User: The target is a STAS/SEC14 domain-containing protein from the Bacteroidota/Chlorobiota group.

Target sequence: MKYRINFQISGDFLKVELSGNYPLDKFKEISGDIDKVIDENGISKVLVDLRSFEGRFGVFDGITHIENFREESKLLQFAILDMPMNKEKNDFFENASFNRGYKVLFFYSEIEAKKWLGVENAGEFERVLEKEY

Starting antibody Fv, each chain numbered sequentially: VH: DVQLQESGPSLVKPSQTLSLTCSVTGDSITRGFWSWIRKFPGNRLEYMGYVLQDGSVVYNPSLKSRISITRDTSKNQYYLDLNSVTTEDTATYYCANVRDGYWGQGTLVTVSA VL: DIVLTQSPATLSVTPGNSVSLSCRASQSVSYYLHWYQQKSHESPRLLIKAASELLSGIPSRFSGSGSGTDFTLSINSVETEDFGMYFCQQTDSLPLTFGGGTKLEIK

In silico complex, binder last:
Amino acid sequence: MKYRINFQISGDFLKVELSGNYPLDKFKEISGDIDKVIDENGISKVLVDLRSFEGRFGVFDGITHIENFREESKLLQFAILDMPMNKEKNDFFENASFNRGYKVLFFYSEIEAKKWLGVENAGEFERVLEKEY
Amino acid sequence: DVQLQESGPSLVKPSQTLSLTCSVTGDSITRGFWSWIRKFPGNRLEYMGYVLQDGSVVYNPSLKSRISITRDTSKNQYYLDLNSVTTEDTATYYCANVRDGYWGQGTLVTVSA
Amino acid sequence: DIVLTQSPATLSVTPGNSVSLSCRASQSVSYYLHWYQQKSHESPRLLIKAASELLSGIPSRFSGSGSGTDFTLSINSVETEDFGMYFCQQTDSLPLTFGGGTKLEIK
């Protein structure tokens, strides 16, 4: 089974919903697609919803991913919405990201994620783009 | 080729601090993940902690109040300090890059009066 | 912490016979399970990475299988140099943890 990405945009706010199975060999493609949407739409605040996405990085693969973040992402806020069962590993990735200068936090409530991004009152302008891989 | 070598005392008295050095050749300790692991009598292995590329350190919570891992990038070395040791800390201590599967030879440290 | 339970604790085998070693995780580690061999007076040696990836230079009589919580290391036609300790290790979550080991010894 492949995975699917949905993009929804409101002003400088991007919501990314991922669903399906995480194919480790496709992560660069996923990251590239998100970066393209960010650049083309002047995005500064990103919410990535992983709650319907199966599979997660192990410790070393996750750190490798963080090491490959582009410098431009230091100007952005990334809120990652996940399931509570992943909290311990997510706390590690959160700290690793902040130690490298990136504004990445994990959340388990969409309301709290939107508060941190400062977008709780944004009307969602639906620019739905859906990709299957 | 990457080589790791542990050095330090083989005998430490209870309540003292165990201090070990890992010397690395063939790679920079500013890349990868560099850890301390110990093997108790009876063959139980315990991950103690490691230093990340940025110099930050992750400790096994079971040791958090007693352990310190530091590094000196100019010497390409990293260090273990384990405070307030008891006879239960008697083990063979390894430095290792477990991500890439490189281990030192191990050094037996005995804690005894 | 993720507990890795290896069984049996000791496995006695006549050279030429085949064996399987079990490693069971207390929660899913996906494929982030690795196998090490440690012979007397030697450092641990990585045999299999990511459940089933045989490292270069490791004899093809070694193989690994499994995912999630149940993993197996198989040795077809055990040779005398294979005797020693075998450990599984997980890298899915911190702290990294090891199994208690299986001692492979001559029958």

Expert: All structures here are computed, and every outcome rests on a model's score for the interface, untested by experiment.

User: What happens with heavy-chain Y50K plus light-chain Y32S and L96V?

Expert: Heavy-chain Tyr50 grazes target Val59 and Phe92. Light-chain Tyr32 lies against target Phe57, Gly58 and Asp61, hydrogen bonding to Asp61 and the Gly58 backbone, while light-chain Leu96 meets target Phe60. The mutant is predicted to weaken binding greatly, and the model cannot place it reliably. Shrinking two contact residues and putting a charge near hydrophobic ones could all contribute.

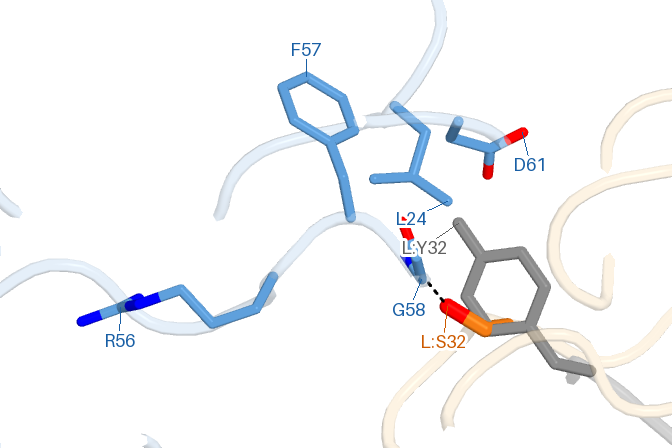
Light-chain Y32S near target Phe57, Gly58 and Asp61, with the old side chain gray, the new one orange and target residues blue. Only one of the repeated predictions is pictured each time, with dashes for its possible hydrogen bonds; only those that persist from model to model count as bonds in the text.

User: What about heavy-chain Y50R and S56K with light-chain L94R?

Expert: Heavy-chain Tyr50 skims target Val59 and Phe92, light-chain Leu94 rests against both, and heavy-chain Ser56 just reaches target Asn99. This is a large predicted loss, so the starting design stays. No dependable pose emerges, but two arginines beside a nonpolar patch would probably be costly to bury.

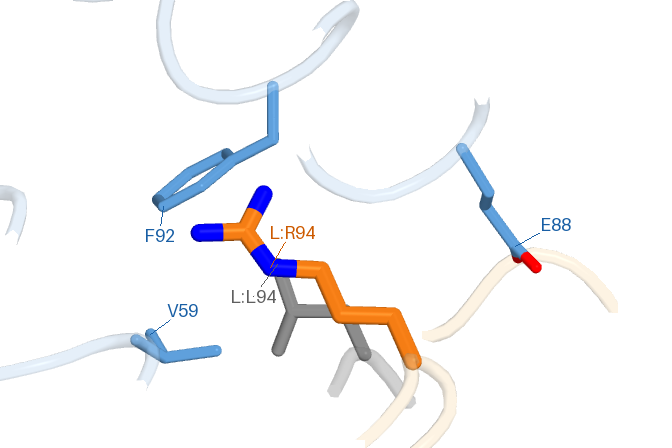
Light-chain L94R, overlaid on the earlier design's pose, near target Val59, Glu88 and Phe92.

User: And heavy-chain Y50F alone?

Expert: The tyrosine makes only glancing contact with target Val59 and Phe92. The mutation is predicted to strengthen binding, and this becomes the working design. Heavy-chain Phe50 settles against target Val59. Removing the hydroxyl likely lets the ring sit more comfortably in hydrophobic surroundings.

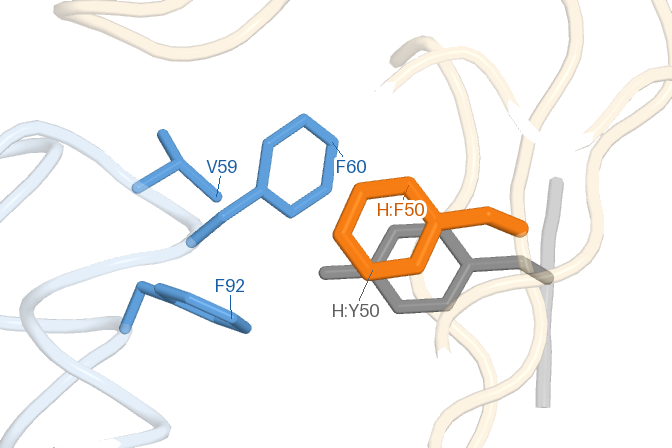
Heavy-chain Y50F beside target Val59, Phe60 and Phe92.

User: How does heavy-chain F33L fare?

Expert: Heavy-chain Phe33 presses against target Phe60 and Ile63. The change is predicted to be neutral and is not kept. Leucine reaches both residues, while heavy-chain Phe50 gains target Ile63 and heavy-chain Leu52 loses target Phe92. A sizeable aliphatic side chain seems able to stand in for the ring.

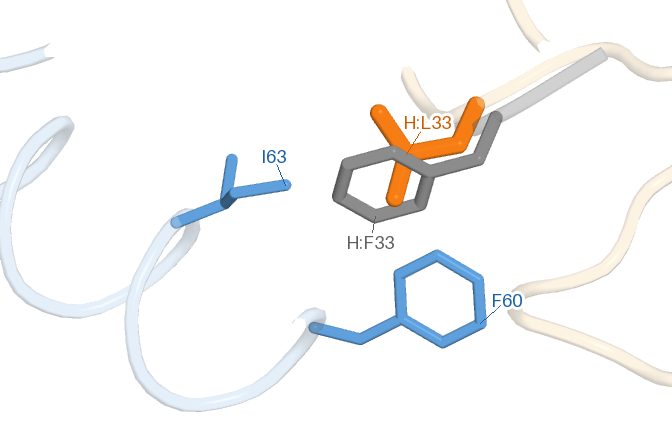
Heavy-chain F33L with target Phe60 and Ile63.

User: What if heavy-chain Q53P and V98T come together?

Expert: In the working design, heavy-chain Gln53 hydrogen bonds to target Glu67, and heavy-chain Val98 contacts target Phe60. The pair is superior by the score, and both mutations are carried forward. Heavy-chain Pro53 leans on target Glu67, Thr98 only brushes target Phe60, and heavy-chain Arg99 picks up a hydrogen bond to target Thr64. Proline may steady its loop, though the credit cannot be divided between the mutations.

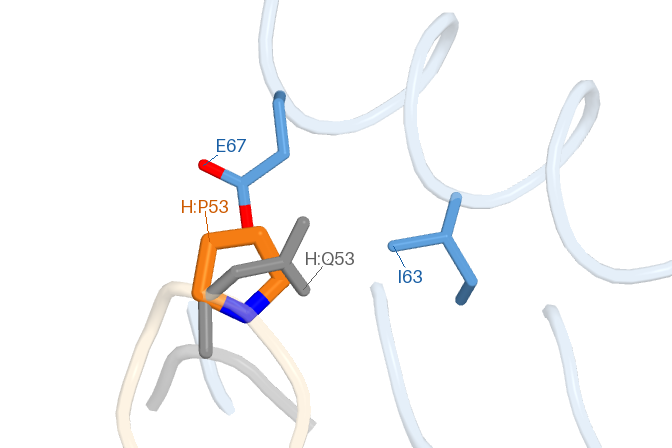
Heavy-chain Q53P near target Ile63 and Glu67.

User: What does heavy-chain F33N do?

Expert: It replaces the ring that covers target Phe60 and Ile63. The mutation is predicted to destabilize the complex and is dropped. Asparagine still meets both, and heavy-chain Phe50 adds target Ile63, so the contacts alone do not explain the result. A polar amide is probably a poorer partner for these side chains than phenylalanine or leucine.

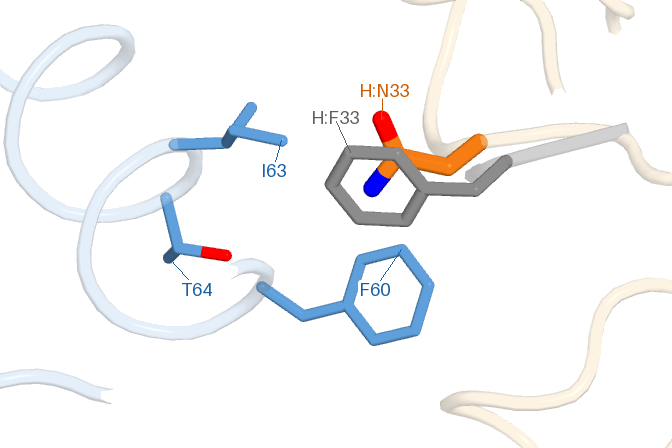
Heavy-chain F33N beside target Phe60, Ile63 and Thr64.

User: And heavy-chain D54E?

Expert: Heavy-chain Asp54 forms a salt bridge with target Arg100 and sits near the like charge of target Glu67. The score is essentially unchanged, so aspartate stays. Glutamate preserves the bridge without the close approach to Glu67, and heavy-chain Arg99 gains a salt bridge to target Asp61. Either acid appears to serve here.

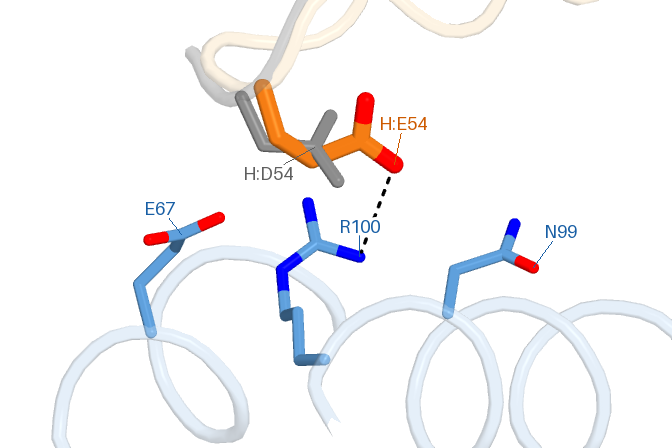
Heavy-chain D54E among target Glu67, Asn99 and Arg100.

User: How about heavy-chain L52R and T98I with light-chain S93N?

Expert: Heavy-chain Leu52 sits against target Ile63, heavy-chain Thr98 grazes target Phe60, and light-chain Ser93 lightly meets target Val59 and Lys89. The combination is far inferior by the score and is set aside. Light-chain Asn93 hydrogen bonds to the target Lys89 backbone, but heavy-chain Arg52 only skims target Ile63 and Ala96, and Ile98 has no lasting contact. Heavy-chain Asp54 also loses its bridge to target Arg100, perhaps disturbed by the new positive charge nearby.

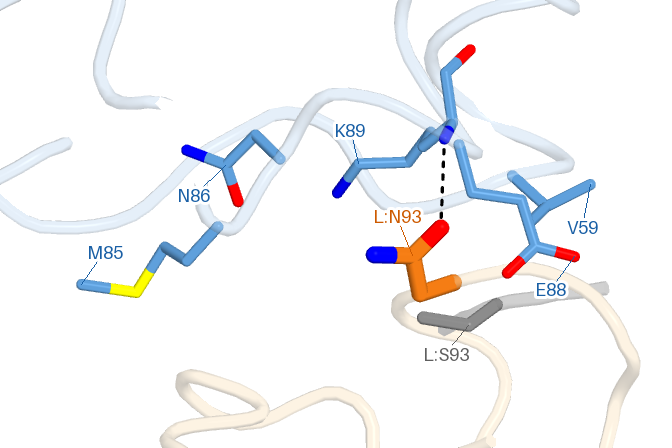
Light-chain S93N near target Val59, Asn86 and Lys89.

User: What comes of heavy-chain L52S and R99Q with light-chain L94P?

Expert: Heavy-chain Leu52 contacts target Ile63, and heavy-chain Arg99 lies against target Phe60 while hydrogen bonding to target Thr64. Light-chain Leu94 covers target Val59 and Phe92. The result is a predicted gain, and all three join the working design.

Heavy-chain Ser52 hydrogen bonds to target Glu67 and Arg100, while heavy-chain Gln99 and light-chain Pro94 retain the old nonpolar contacts. Heavy-chain Phe50 gains target Val59 and Ile63, and the heavy-chain Asp54 backbone bonds to target Glu67. The small serine may let this loop nestle closer, but no mutant isolates it.

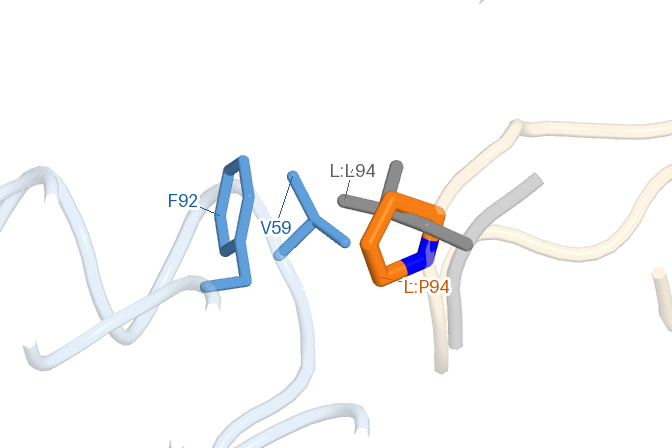
Light-chain L94P with target Val59 and Phe92.

User: What about heavy-chain F50L and S52D plus light-chain Y32K?

Expert: Heavy-chain Phe50 now spans target Val59, Phe60 and Ile63, and Ser52 bonds to target Glu67 and Arg100. Light-chain Tyr32 touches target Leu24 and Phe57 and hydrogen bonds to Gly58 and Asp61. The mutant is predicted to be strongly deleterious and is not adopted.

Heavy-chain Leu50 merely brushes target Phe60. Heavy-chain Asp52 forms a salt bridge with target Arg100, but both it and Asp54 are out of contact with target Glu67, possibly through repulsion. Light-chain Lys32 bonds to the target Arg56 backbone but gives up Leu24 and Asp61. The new polar links apparently cannot offset these losses.

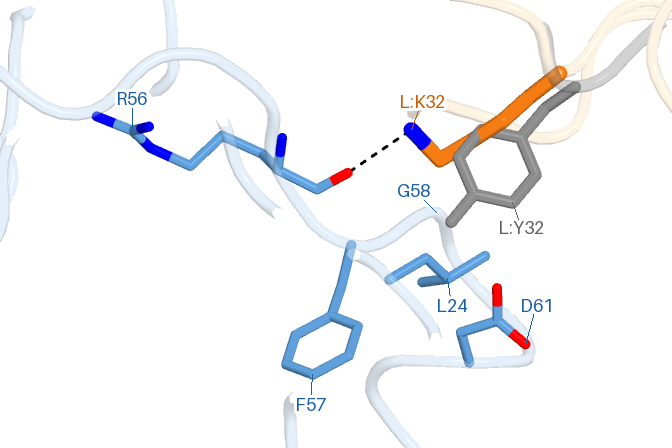
Light-chain Y32K near target Arg56, Phe57, Gly58 and Asp61.

User: And heavy-chain F50P by itself?

Expert: The phenylalanine lies across target Val59, Phe60 and Ile63. Replacing it is predicted to destabilize the complex severely, so it stays. Proline reaches only Phe60. It probably leaves a hollow and may also distort the antibody's backbone.

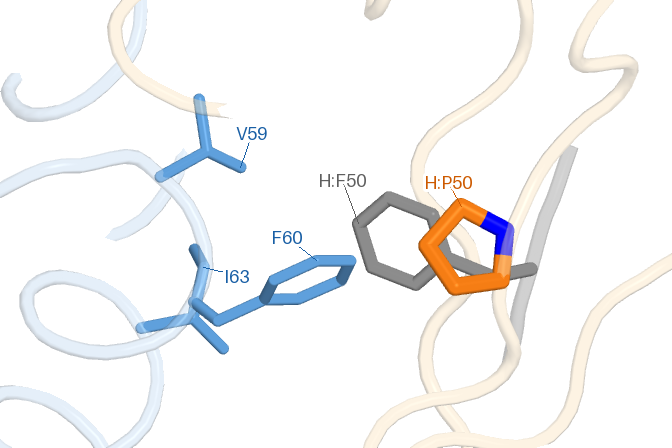
Heavy-chain F50P beside target Val59, Phe60 and Ile63.

User: How do heavy-chain F50I and light-chain D92Y fare?

Expert: Heavy-chain Phe50 covers that same trio, and light-chain Asp92 holds target Lys89 through a salt bridge and a backbone hydrogen bond. The pair is inferior by the score and is discarded. Heavy-chain Ile50 retains only target Phe60, and heavy-chain Ser52 loses its bond to target Glu67. Light-chain Tyr92 rests on target Arg56 and Lys89 without the polar links. Thinner packing or the missing charge pair could be responsible.

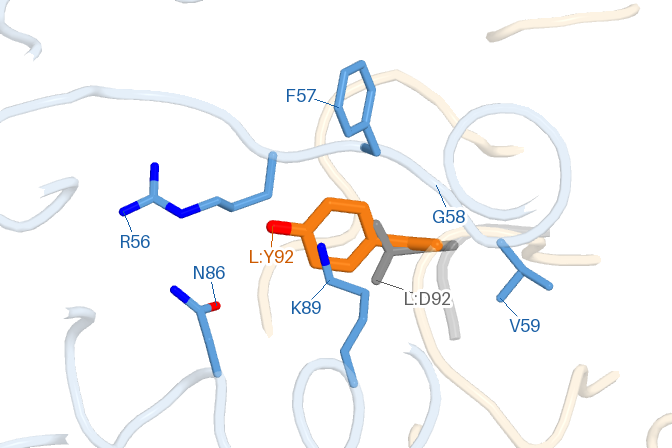
Light-chain D92Y near target Arg56, Asn86 and Lys89.

User: What happens with heavy-chain F50H and light-chain Y32S?

Expert: Heavy-chain Phe50 meets target Val59, Phe60 and Ile63, while light-chain Tyr32 stretches over target Leu24, Phe57, Gly58 and Asp61. A large predicted loss follows, leaving the working design as it is. The pose is too uncertain to read contacts from. Histidine is likely too polar for its patch, and serine too short to replace tyrosine.

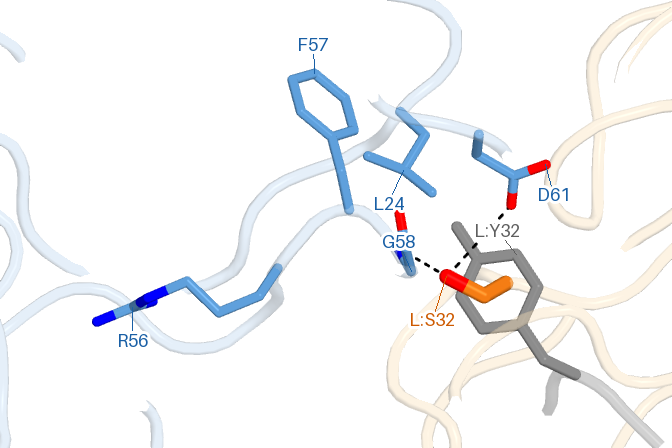
Light-chain Y32S with target Leu24, Phe57, Gly58 and Asp61.

User: And heavy-chain P53N and D54R with light-chain T91Y?

Expert: Heavy-chain Pro53 and Asp54 both contact target Glu67, and Asp54 pairs with target Arg100. Light-chain Thr91 touches target Phe60 and shares a backbone hydrogen bond with target Val59. These mutations are predicted to weaken binding sharply, and none is kept.

Light-chain Tyr91 preserves its predecessor's contacts, but heavy-chain Asn53 only skims target Thr64 and Glu67. Heavy-chain Arg54 bonds to target Asn68 and the Glu67 backbone, yet both it and Ser52 lose target Arg100. The charge reversal is a plausible cause, although light-chain Tyr32 also loses its bond to target Asp61.

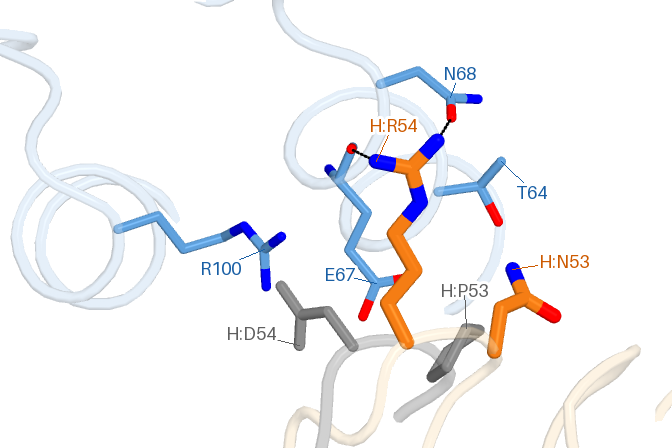
Heavy-chain D54R and P53N near target Thr64, Glu67, Asn68 and Arg100.

User: What does heavy-chain F33T do?

Expert: Heavy-chain Phe33 still rests against target Phe60 and Ile63. The mutation is predicted to be deleterious and is left out. Threonine keeps only Phe60, and the hydrogen bonds from heavy-chain Ser52 and Asp54 to target Glu67 disappear, as does the Ser52 bond to target Arg100. Like asparagine, it seems to offer too little hydrophobic bulk.

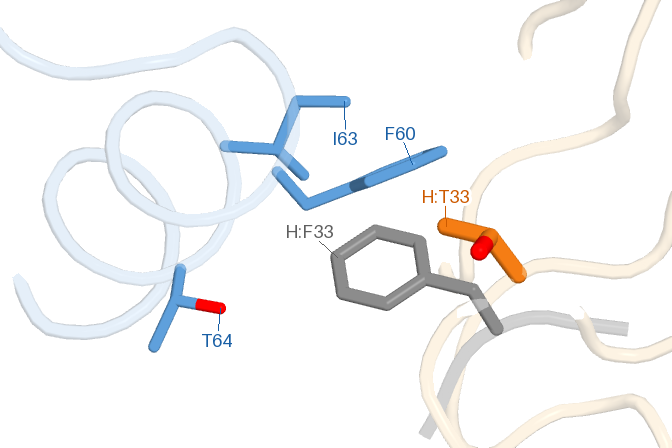
Heavy-chain F33T beside target Phe60, Ile63 and Thr64.

User: What about heavy-chain F33L with light-chain S93R and L96K?

Expert: Heavy-chain Phe33 contacts target Phe60 and Ile63, light-chain Ser93 grazes target Val59 and Lys89, and light-chain Leu96 sits against target Val59 and Phe60. The mutant is far inferior by the score and is not retained. The model finds no trustworthy arrangement. Since F33L alone is neutral in an earlier background, suspicion falls on the new charges, with lysine facing hydrophobic residues and arginine near target Lys89.

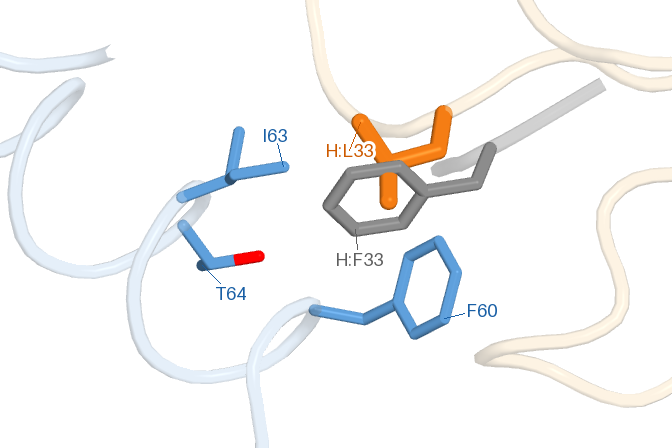
Heavy-chain F33L with target Phe60, Ile63 and Thr64.

User: And light-chain Y32W, D92E and L96G?

Expert: Light-chain Tyr32 covers target Leu24 and Phe57 and bonds to Gly58 and Asp61. Light-chain Asp92 pairs with target Lys89, and Leu96 meets target Val59 and Phe60. The predicted loss is large, so the working design stands.

Light-chain Trp32 keeps the packing but trades its hydrogen bonds for one to the target Arg56 backbone. Light-chain Glu92 retains the salt bridge without the backbone bond, and Gly96 makes no stable contact. A cavity beside target Phe60 may add to the cost of the lost bonds.

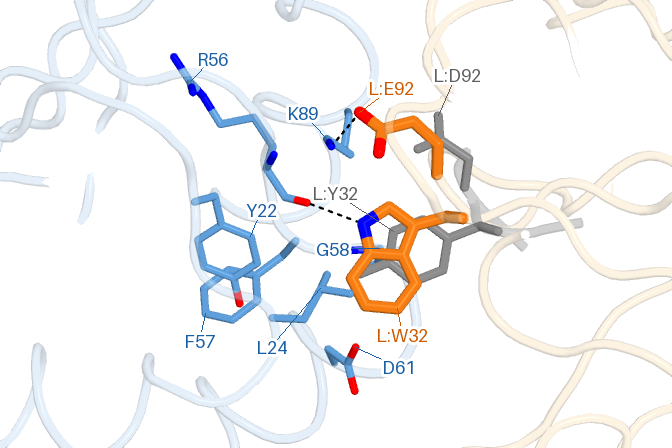
Light-chain Y32W and D92E near target Phe57, Gly58, Asp61 and Lys89.

User: Which design comes out best overall?

Expert: It is the one carrying heavy-chain Y50F, L52S, Q53P, V98T and R99Q with light-chain L94P. It is far superior to the start by the score, and its interface is confidently modelled.

Final sequence: VH: DVQLQESGPSLVKPSQTLSLTCSVTGDSITRGFWSWIRKFPGNRLEYMGFVSPDGSVVYNPSLKSRISITRDTSKNQYYLDLNSVTTEDTATYYCANTQDGYWGQGTLVTVSA VL: DIVLTQSPATLSVTPGNSVSLSCRASQSVSYYLHWYQQKSHESPRLLIKAASELLSGIPSRFSGSGSGTDFTLSINSVETEDFGMYFCQQTDSPPLTFGGGTKLEIK

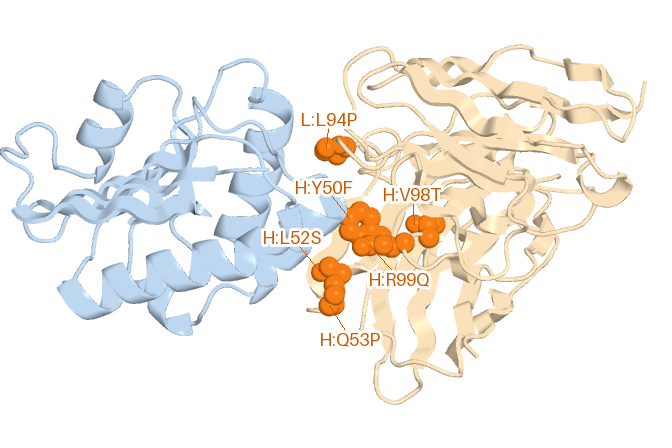
The whole final complex, with the target pale blue, the binder pale orange and side chains that differ from the start as orange spheres.

User: What does this target want from a binder?

Expert: The predictions favor nonpolar cover over target Val59, Phe60, Ile63 and Phe92. That means phenylalanine at heavy-chain 50 and phenylalanine or leucine at heavy-chain 33, supported by heavy-chain Val58 and light-chain Pro94 and Leu96.

Around this core, they favor a small hydrogen-bonding residue at heavy-chain 52 beside Pro53, facing target Glu67, and an acid at heavy-chain 54 for target Arg100. The best design also keeps light-chain Tyr32 for target Gly58 and Asp61, Asp92 for target Lys89, and the Thr91 backbone bond to target Val59. These preferences, apart from the choice of acid, come from combined mutations and are less certain.

The predictions argue against small polar residues at heavy-chain 33 and proline at heavy-chain 50. More tentatively, they disfavor shrinking light-chain 32 or 96 and placing positive charges against the hydrophobic patch or near target Arg100.